Minibinder substitutions against ribosomal protein uS8c

The target was uS8c, a protein of the small ribosomal subunit in the chloroplasts of flowering plants.

Target sequence: MRAPEAANTPLRLVTKGLGLYGKVTMVRVSVLNDALKSMYNAEKRGKRQVMIRPSSKVIIKFLMVMQKHGYIGEFEYVDDHRSGKIVVELNGRLNKCGVISPRFDVGVKEIEGWTARLLPSRQFGYIVLTTSAGIMDHEEARRKNVGGKVLGFFY

Its site ran along a helical surface, hydrophobic at one end and more polar at the other, and continued onto a neighbouring strand and loops rich in basic residues. The binder was an 82-residue miniprotein that met this surface with two helices.

Starting binder sequence: SKEELKELIKKEIRELIDEVKELRDDSKEMQDDMYEDVKDLDPDDPDQKEIRENRKKNKREYKSVIKELEEFLEEVDEAEFV

Backbone model:
Amino acid sequence: MRAPEAANTPLRLVTKGLGLYGKVTMVRVSVLNDALKSMYNAEKRGKRQVMIRPSSKVIIKFLMVMQKHGYIGEFEYVDDHRSGKIVVELNGRLNKCGVISPRFDVGVKEIEGWTARLLPSRQFGYIVLTTSAGIMDHEEARRKNVGGKVLGFFY
Amino acid sequence: SKEELKELIKKEIRELIDEVKELRDDSKEMQDDMYEDVKDLDPDDPDQKEIRENRKKNKREYKSVIKELEEFLEEVDEAEFV
Repeated sequence: MRAPEAANTPLRLVTKGLGLYGKVTMVRVSVLNDALKSMYNAEKRGKRQVMIRPSSKVIIKFLMVMQKHGYIGEFEYVDDHRSGKIVVELNGRLNKCGVISPRFDVGVKEIEGWTARLLPSRQFGYIVLTTSAGIMDHEEARRKNVGGKVLGFFY
Repeated sequence: SKEELKELIKKEIRELIDEVKELRDDSKEMQDDMYEDVKDLDPDDPDQKEIRENRKKNKREYKSVIKELEEFLEEVDEAEFV
């Protein structure tokens, strides 16, 4: 006989809204993954620059860690009156980079185990963590005695 | 009021749709740039295959999310808030 009734509408809308918000959140998370894949591909092809779209605080902080260790050159924010763009100079030193999904919790004492699994050696490459003190490499996290969540790596 | 709540929810949904559409356009530009770099490689090249598959996956995911958000906006617009 009958179509959905008004009495059930608010619950259905809330449930559907929460599901859709989760999907949008997953789309937002993939932005960093796409950026790092673009950088890896550009470096593999020998390009000297790559354009990253969109700009985000997480992407910029990840790039800052890579630049600090000399794996990329300068990068510049470009205001396109939308979400922004970043032009990254490539210097041939980036062998690989990527995100780790899900973002596993990592205590300070667990960092060495992660470096053994993700990096080509114990003294080569970096893991990037998101911590309560900000986004930083695993060496800085160890120095500050903070843990966090694994965001990605580069080497 | 309930009318104000409904309009606020609709406004937020529209903002999400606009955001996802901008992300879609940005993703497409990056995927096209990557594909341009590998398009002349052997179709069996692992890098070309990965880029092709990511391009298809991203396109499908954005299309699905946008469609669902637009349908949700219509559902909210038609709903009676009590």

All structures were predicted, and every outcome came from computed assessment of their interfaces, not from measurement. Each mutant was compared with the parent, meaning the best design up to that point.

1. Binder L16, in the first helix, was changed to A. The leucine had only grazed target V24 and R28. The mutant ranked worse. Alanine made no consistent contact, and since so little was lost directly, the leucine may have mattered more for supporting the binder's own helices.

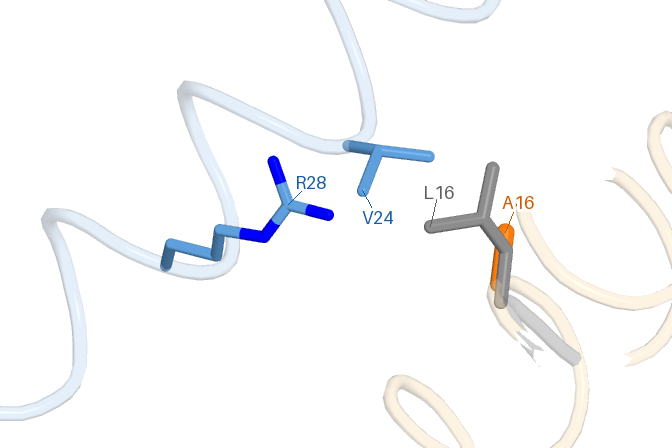
L to A at position 16 near target V24 and R28, with the old side chain gray, the new one orange and target residues blue. The close-ups each come from a single predicted structure, whose polar contacts are dashed; only those that persist from model to model count as bonds in the text.

2. The substitution was D to Y at position 26 of the first helix, where aspartate lay against target R53 and P54 and formed a salt bridge with R82. Predicted affinity increased, and this mutant became the parent. Tyrosine kept the R53 and P54 contacts and extended along the target loop, hydrogen bonding to D80, R82 and the backbone of S83 and G84. Binder E22 also gained a hydrogen bond to the S83 backbone. A ring with a polar tip probably suited the site by both covering surface and engaging the loop's polar groups.

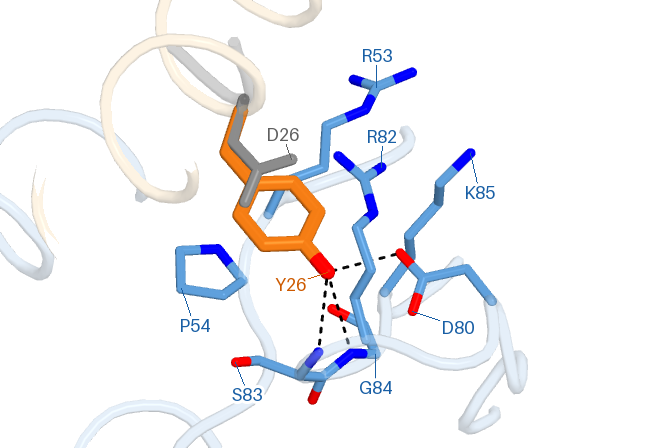
D to Y at position 26, with target R53, P54, D80 and R82 to K85.

3. In the second helix, F72 rested on target L13, K16, G17 and L20. When it was changed to D, the modelled interface deteriorated. Aspartate formed a salt bridge with K16 and still touched L20 but left L13 and G17, while binder Y26 lost its hydrogen bond to target R82. An ion pair was apparently poor compensation for a ring covering a largely nonpolar patch.

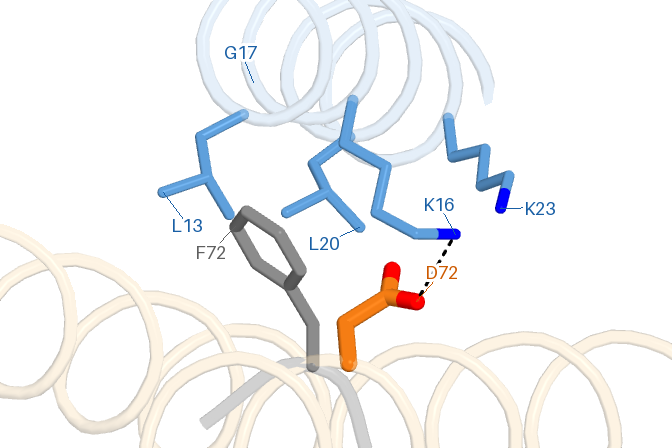
F to D at position 72, with target L13, K16, G17, L20 and K23.

4. L to V at position 23 shortened a first-helix side chain that contacted target V27 and V31. The ranking was essentially unchanged, and the parent was kept. Valine retained both contacts; binder V20 now reached target V27, and binder Y62 hydrogen bonded to target S30. A smaller aliphatic group seemed sufficient here.

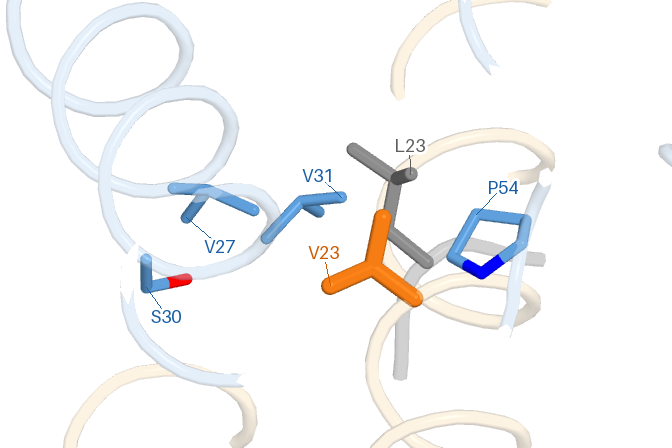
L to V at position 23, with target V27, S30, V31 and P54.

5. N to K at position 58 replaced a second-helix residue that only brushed target D34. The modelled interface improved, and the lysine was carried forward. It formed a salt bridge with D34 and a hydrogen bond with target S30. The longer side chain probably helped by reaching a surface that asparagine had hardly engaged.

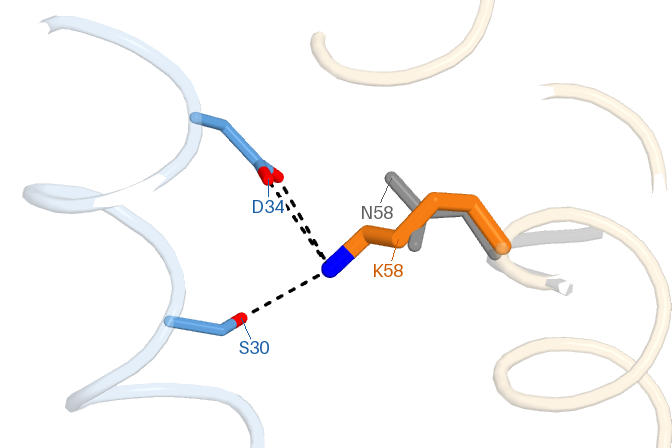
N to K at position 58, with target S30 and D34.

6. Binder E75, late in the second helix, formed salt bridges with target R12 and K16. Changing it to A left predicted affinity about level, and the substitution was not kept. Alanine made only glancing contact with target N8 and L13. The lost ion pairs, at the edge of the site, may have been too exposed to water to contribute much.

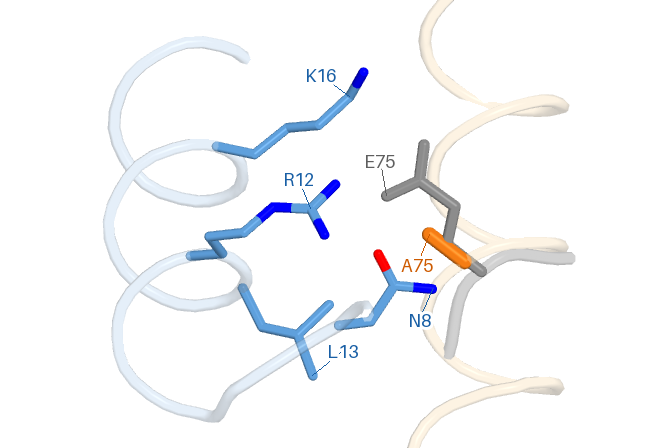
E to A at position 75, with target N8, R12, L13 and K16.

7. E to Q at position 22 removed the charge from a first-helix residue that touched target R82 and hydrogen bonded to S83. The mutant ranked alongside the parent, which stayed. Glutamine preserved both interactions, suggesting that a negative charge was not required.

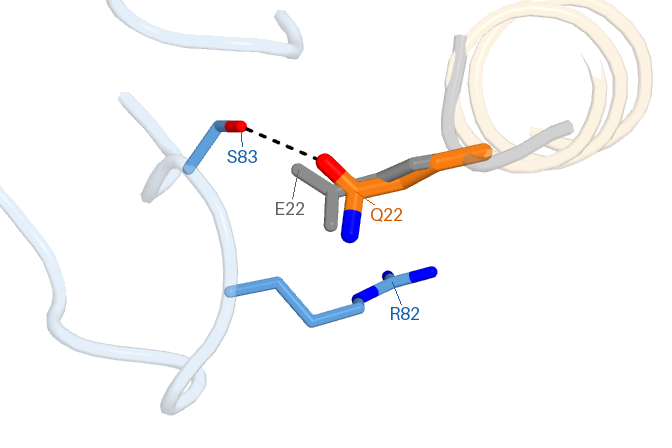
E to Q at position 22, with target R82 and S83.

8. Next came K to R at position 58, where lysine bonded to target S30 and paired with D34. The modelled interface was no better or worse, so lysine remained. Arginine kept the salt bridge but not the S30 bond. Binder Q31 and N54 gained hydrogen bonds to target D34, and binder M30 traded target I52 for A35. Either long, basic side chain appeared to serve.

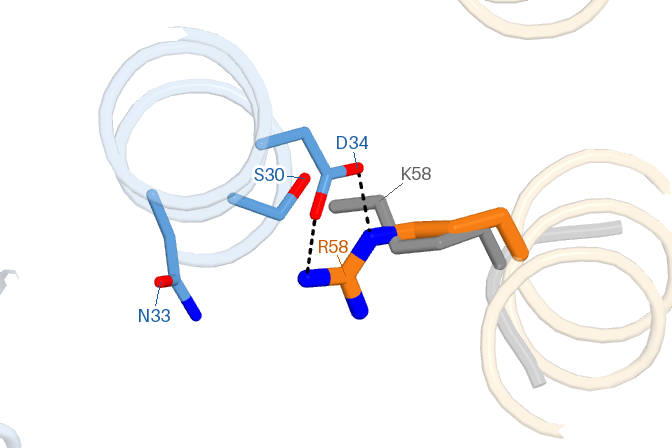
K to R at position 58, with target S30, N33 and D34.

9. Binder I51, in the second helix, had only marginal contact with target N41 and was changed to T. The mutant ranked far worse, and its placement on the target could not be predicted reliably. The contacts did not explain this. Possibly isoleucine stabilized the binder's fold in a way that a smaller, polar residue could not.

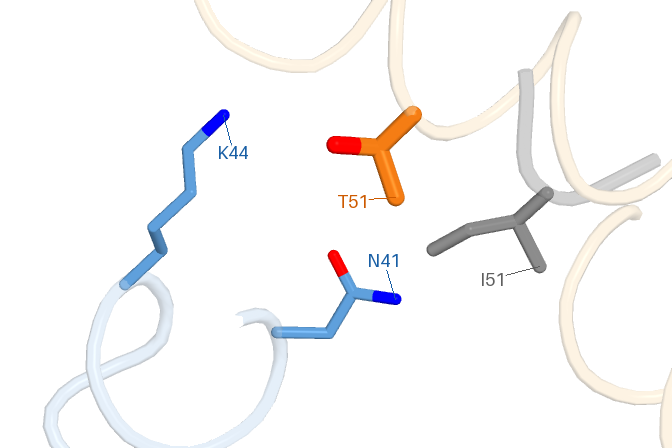
I to T at position 51, with the mutant superimposed on the parent's pose near target N41 and K44.

10. L to N at position 23 put an amide where leucine met target V31 and P54 in the parent's model. Predicted affinity decreased. Asparagine retained only V31, and new hydrogen bonds from binder S27 and Q31 to target D34 did not make up the difference. A polar group was probably a poor match for these nonpolar neighbours.

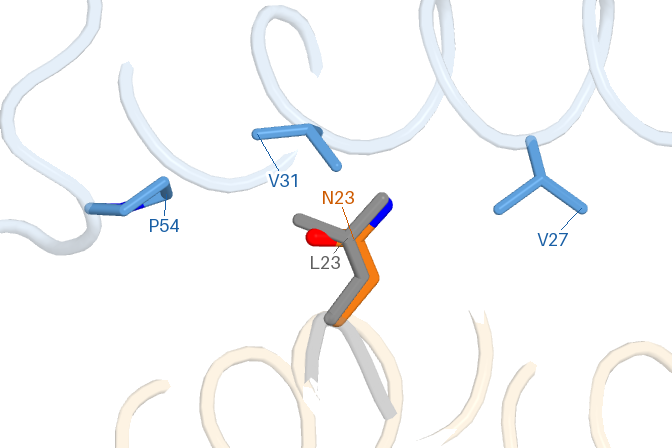
L to N at position 23, with target V27, V31 and P54.

11. Y to F at position 26 removed the hydroxyl from the residue that lay against target R53 and P54 and bonded to D80, R82, S83 and G84. This mutant ranked worse. The ring still touched R53, P54 and S83, but its hydrogen bonds were gone, and binder L23 moved from target P54 to V27. As the hydroxyl was the only chemical difference, polar anchoring to the loop likely accounted for part of tyrosine's value.

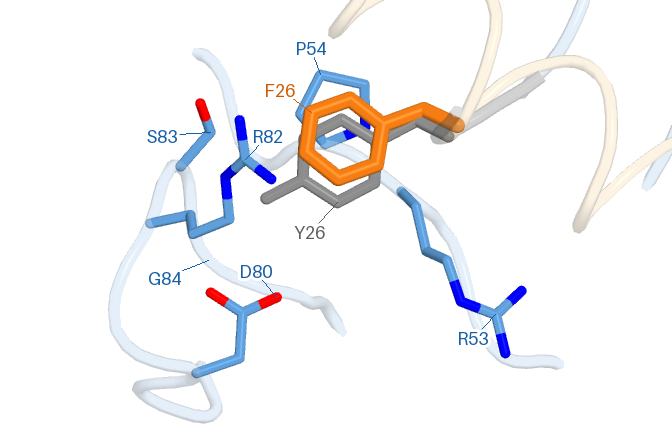
Y to F at position 26, with target R53, P54, D80 and R82 to G84.

12. Binder Y62, in the second helix, leaned on target V27 and was changed to M. Predicted affinity increased, making this the new parent. Methionine kept the V27 contact, while binder L23 gained target V27 and R28, and binder S27 hydrogen bonded to target D34. The slimmer, more flexible side chain may have let the first helix settle closer.

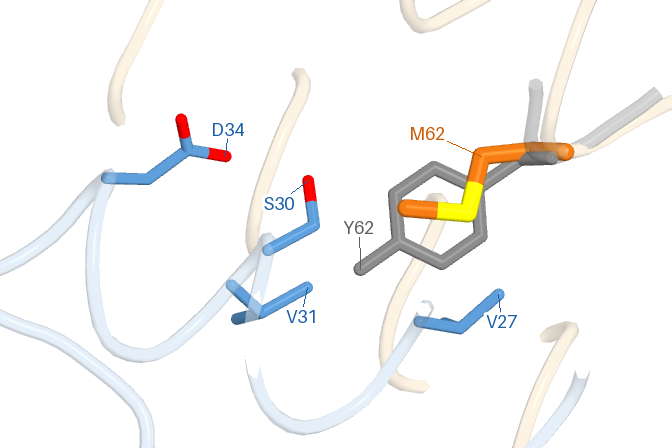
Y to M at position 62, with target V27, S30, V31 and D34.

13. K to M at position 58 took the charge from the side chain that bonded to target S30 and D34. Predicted affinity held roughly steady, and lysine was retained. Methionine lay against both residues without polar bonds, and binder N54 picked up a hydrogen bond to target D34. With K, R and M all comparable, reach seemed more important here than charge.

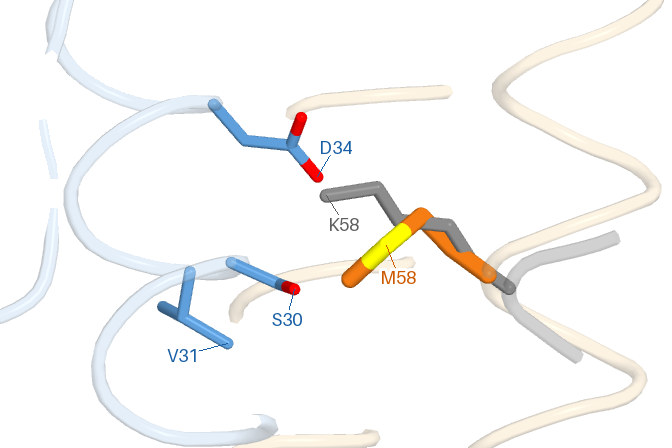
K to M at position 58, with target S30, V31 and D34.

14. The substitution was Y to W at position 26, where tyrosine bridged target R53 and P54 and the loop from D80 to G84. The modelled interface deteriorated sharply. The binder sat differently on the target, with tryptophan against R28 instead of the loop, and binder E29, M30 and M34 lost contacts with target R53, A35 and N41, respectively. The larger ring probably could not fit the same space or reproduce tyrosine's hydrogen bonds.

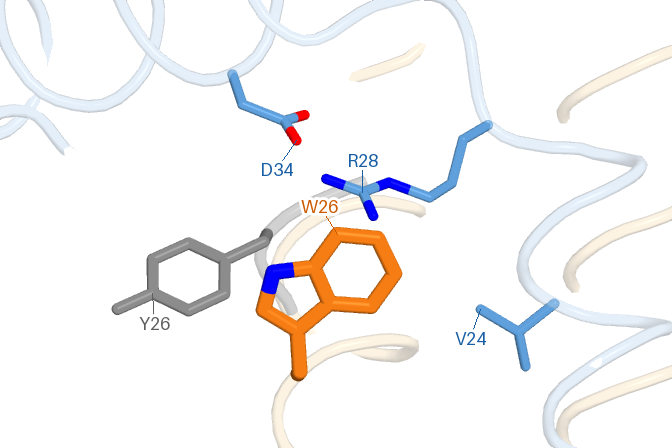
Y to W at position 26, with the parent superimposed on the new pose near target V24, R28 and D34.

15. E to K at position 22 reversed the charge of a residue hydrogen bonded to target S83. A large decrease in predicted affinity followed. Lysine found no lasting partner, binder Y26 lost its bond to the target's G84 backbone, and binder M30 and M34 lost target A35 and S38. Repulsion from nearby target R82 was a plausible cause.

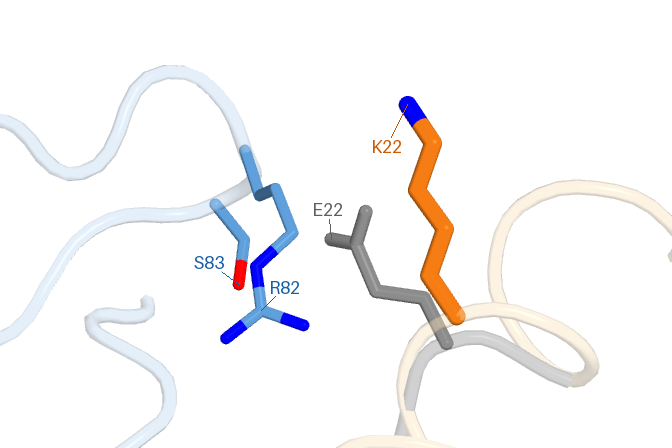
E to K at position 22, with target R82 and S83.

16. L to F at position 23 enlarged a side chain now nestled among target V27, R28, V31 and P54. The mutant ranked worse than its parent. Phenylalanine kept all but P54. Taken with the valine and asparagine mutants, this suggested a space suited to a modest aliphatic group, where a rigid ring fitted awkwardly.

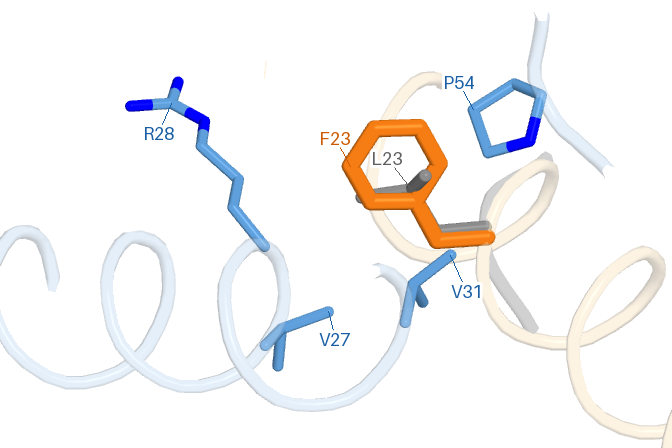
L to F at position 23, with target V27, R28, V31 and P54.

17. E to A at position 22 truncated the side chain that bonded to target S83. The ranking scarcely moved, and glutamate stayed. Alanine had no persistent contact, and binder Y26 again lost its bond to target G84. Those bonds thus seemed dispensable, which pointed to added positive charge as the likelier problem with lysine.

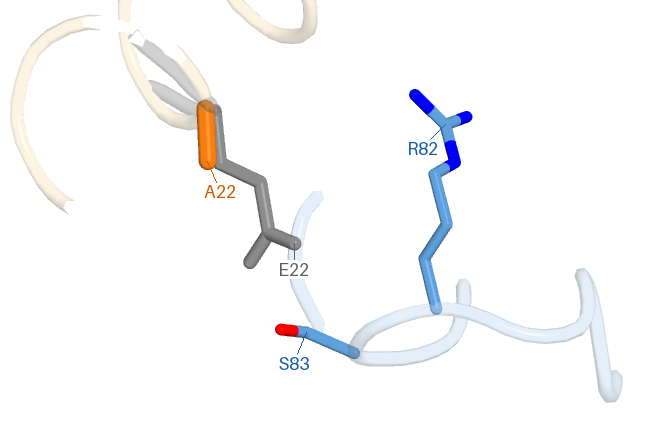
E to A at position 22, with target R82 and S83.

18. Binder Q31, in the first helix, hydrogen bonded to target D34 and was changed to Y. The modelled interface deteriorated greatly. The binder shifted and the new tyrosine made no regular target contact. Binder Y26 lost its bonds to target D80 and G84, and binder M30 left target I52. The bulky ring may have been incompatible with the original seating, though this mutant could not separate that from loss of the glutamine's bond.

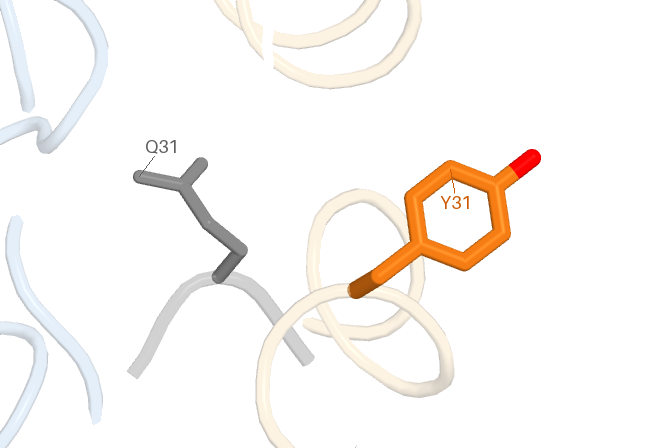
Q to Y at position 31, with the parent superimposed on the new pose and no target residue near enough to show.

The best design was the mutant from paragraph 12, carrying D to Y at position 26, N to K at position 58 and Y to M at position 62. It ranked far better than the starting binder, and its interface was predicted with confidence.

Final binder sequence: SKEELKELIKKEIRELIDEVKELRDYSKEMQDDMYEDVKDLDPDDPDQKEIRENRKKKKREMKSVIKELEEFLEEVDEAEFV

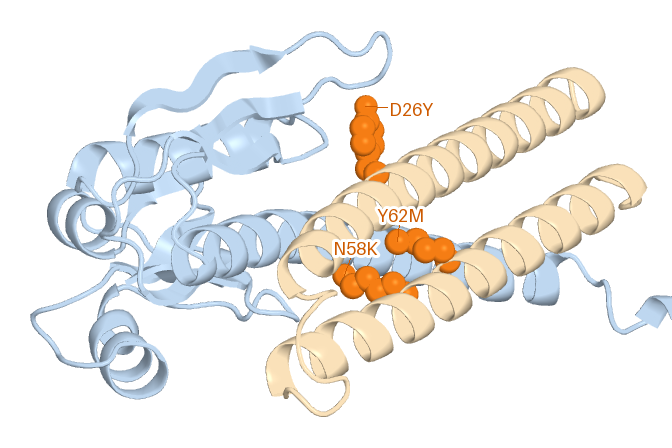
The final complex, with the target pale blue, the binder pale orange and the substituted side chains as orange spheres.

Overall, the predictions favored a binder anchored at both the target's loop and its hydrophobic helix. Position 26 called for tyrosine, with its ring against target R53 and P54 and hydrogen bonds to the D80 to G84 loop; D, F and W all did less well. Along the helix, the models favored F72 over target L13, G17 and L20, leucine or valine at position 23 beside target V31, methionine at 62 against target V27, and a long side chain at 58 reaching target S30 and D34. Binder E19, E29, D33, D37, D47 and E68 paired with the target's basic residues but were not varied, and the acids at 22 and 75 proved individually optional in the models. The predictions argued against positive charge at 22, an amide or ring at 23, a bulky ring at 31, a small acid at 72, and shrinking L16 or I51, however little those two touched the target.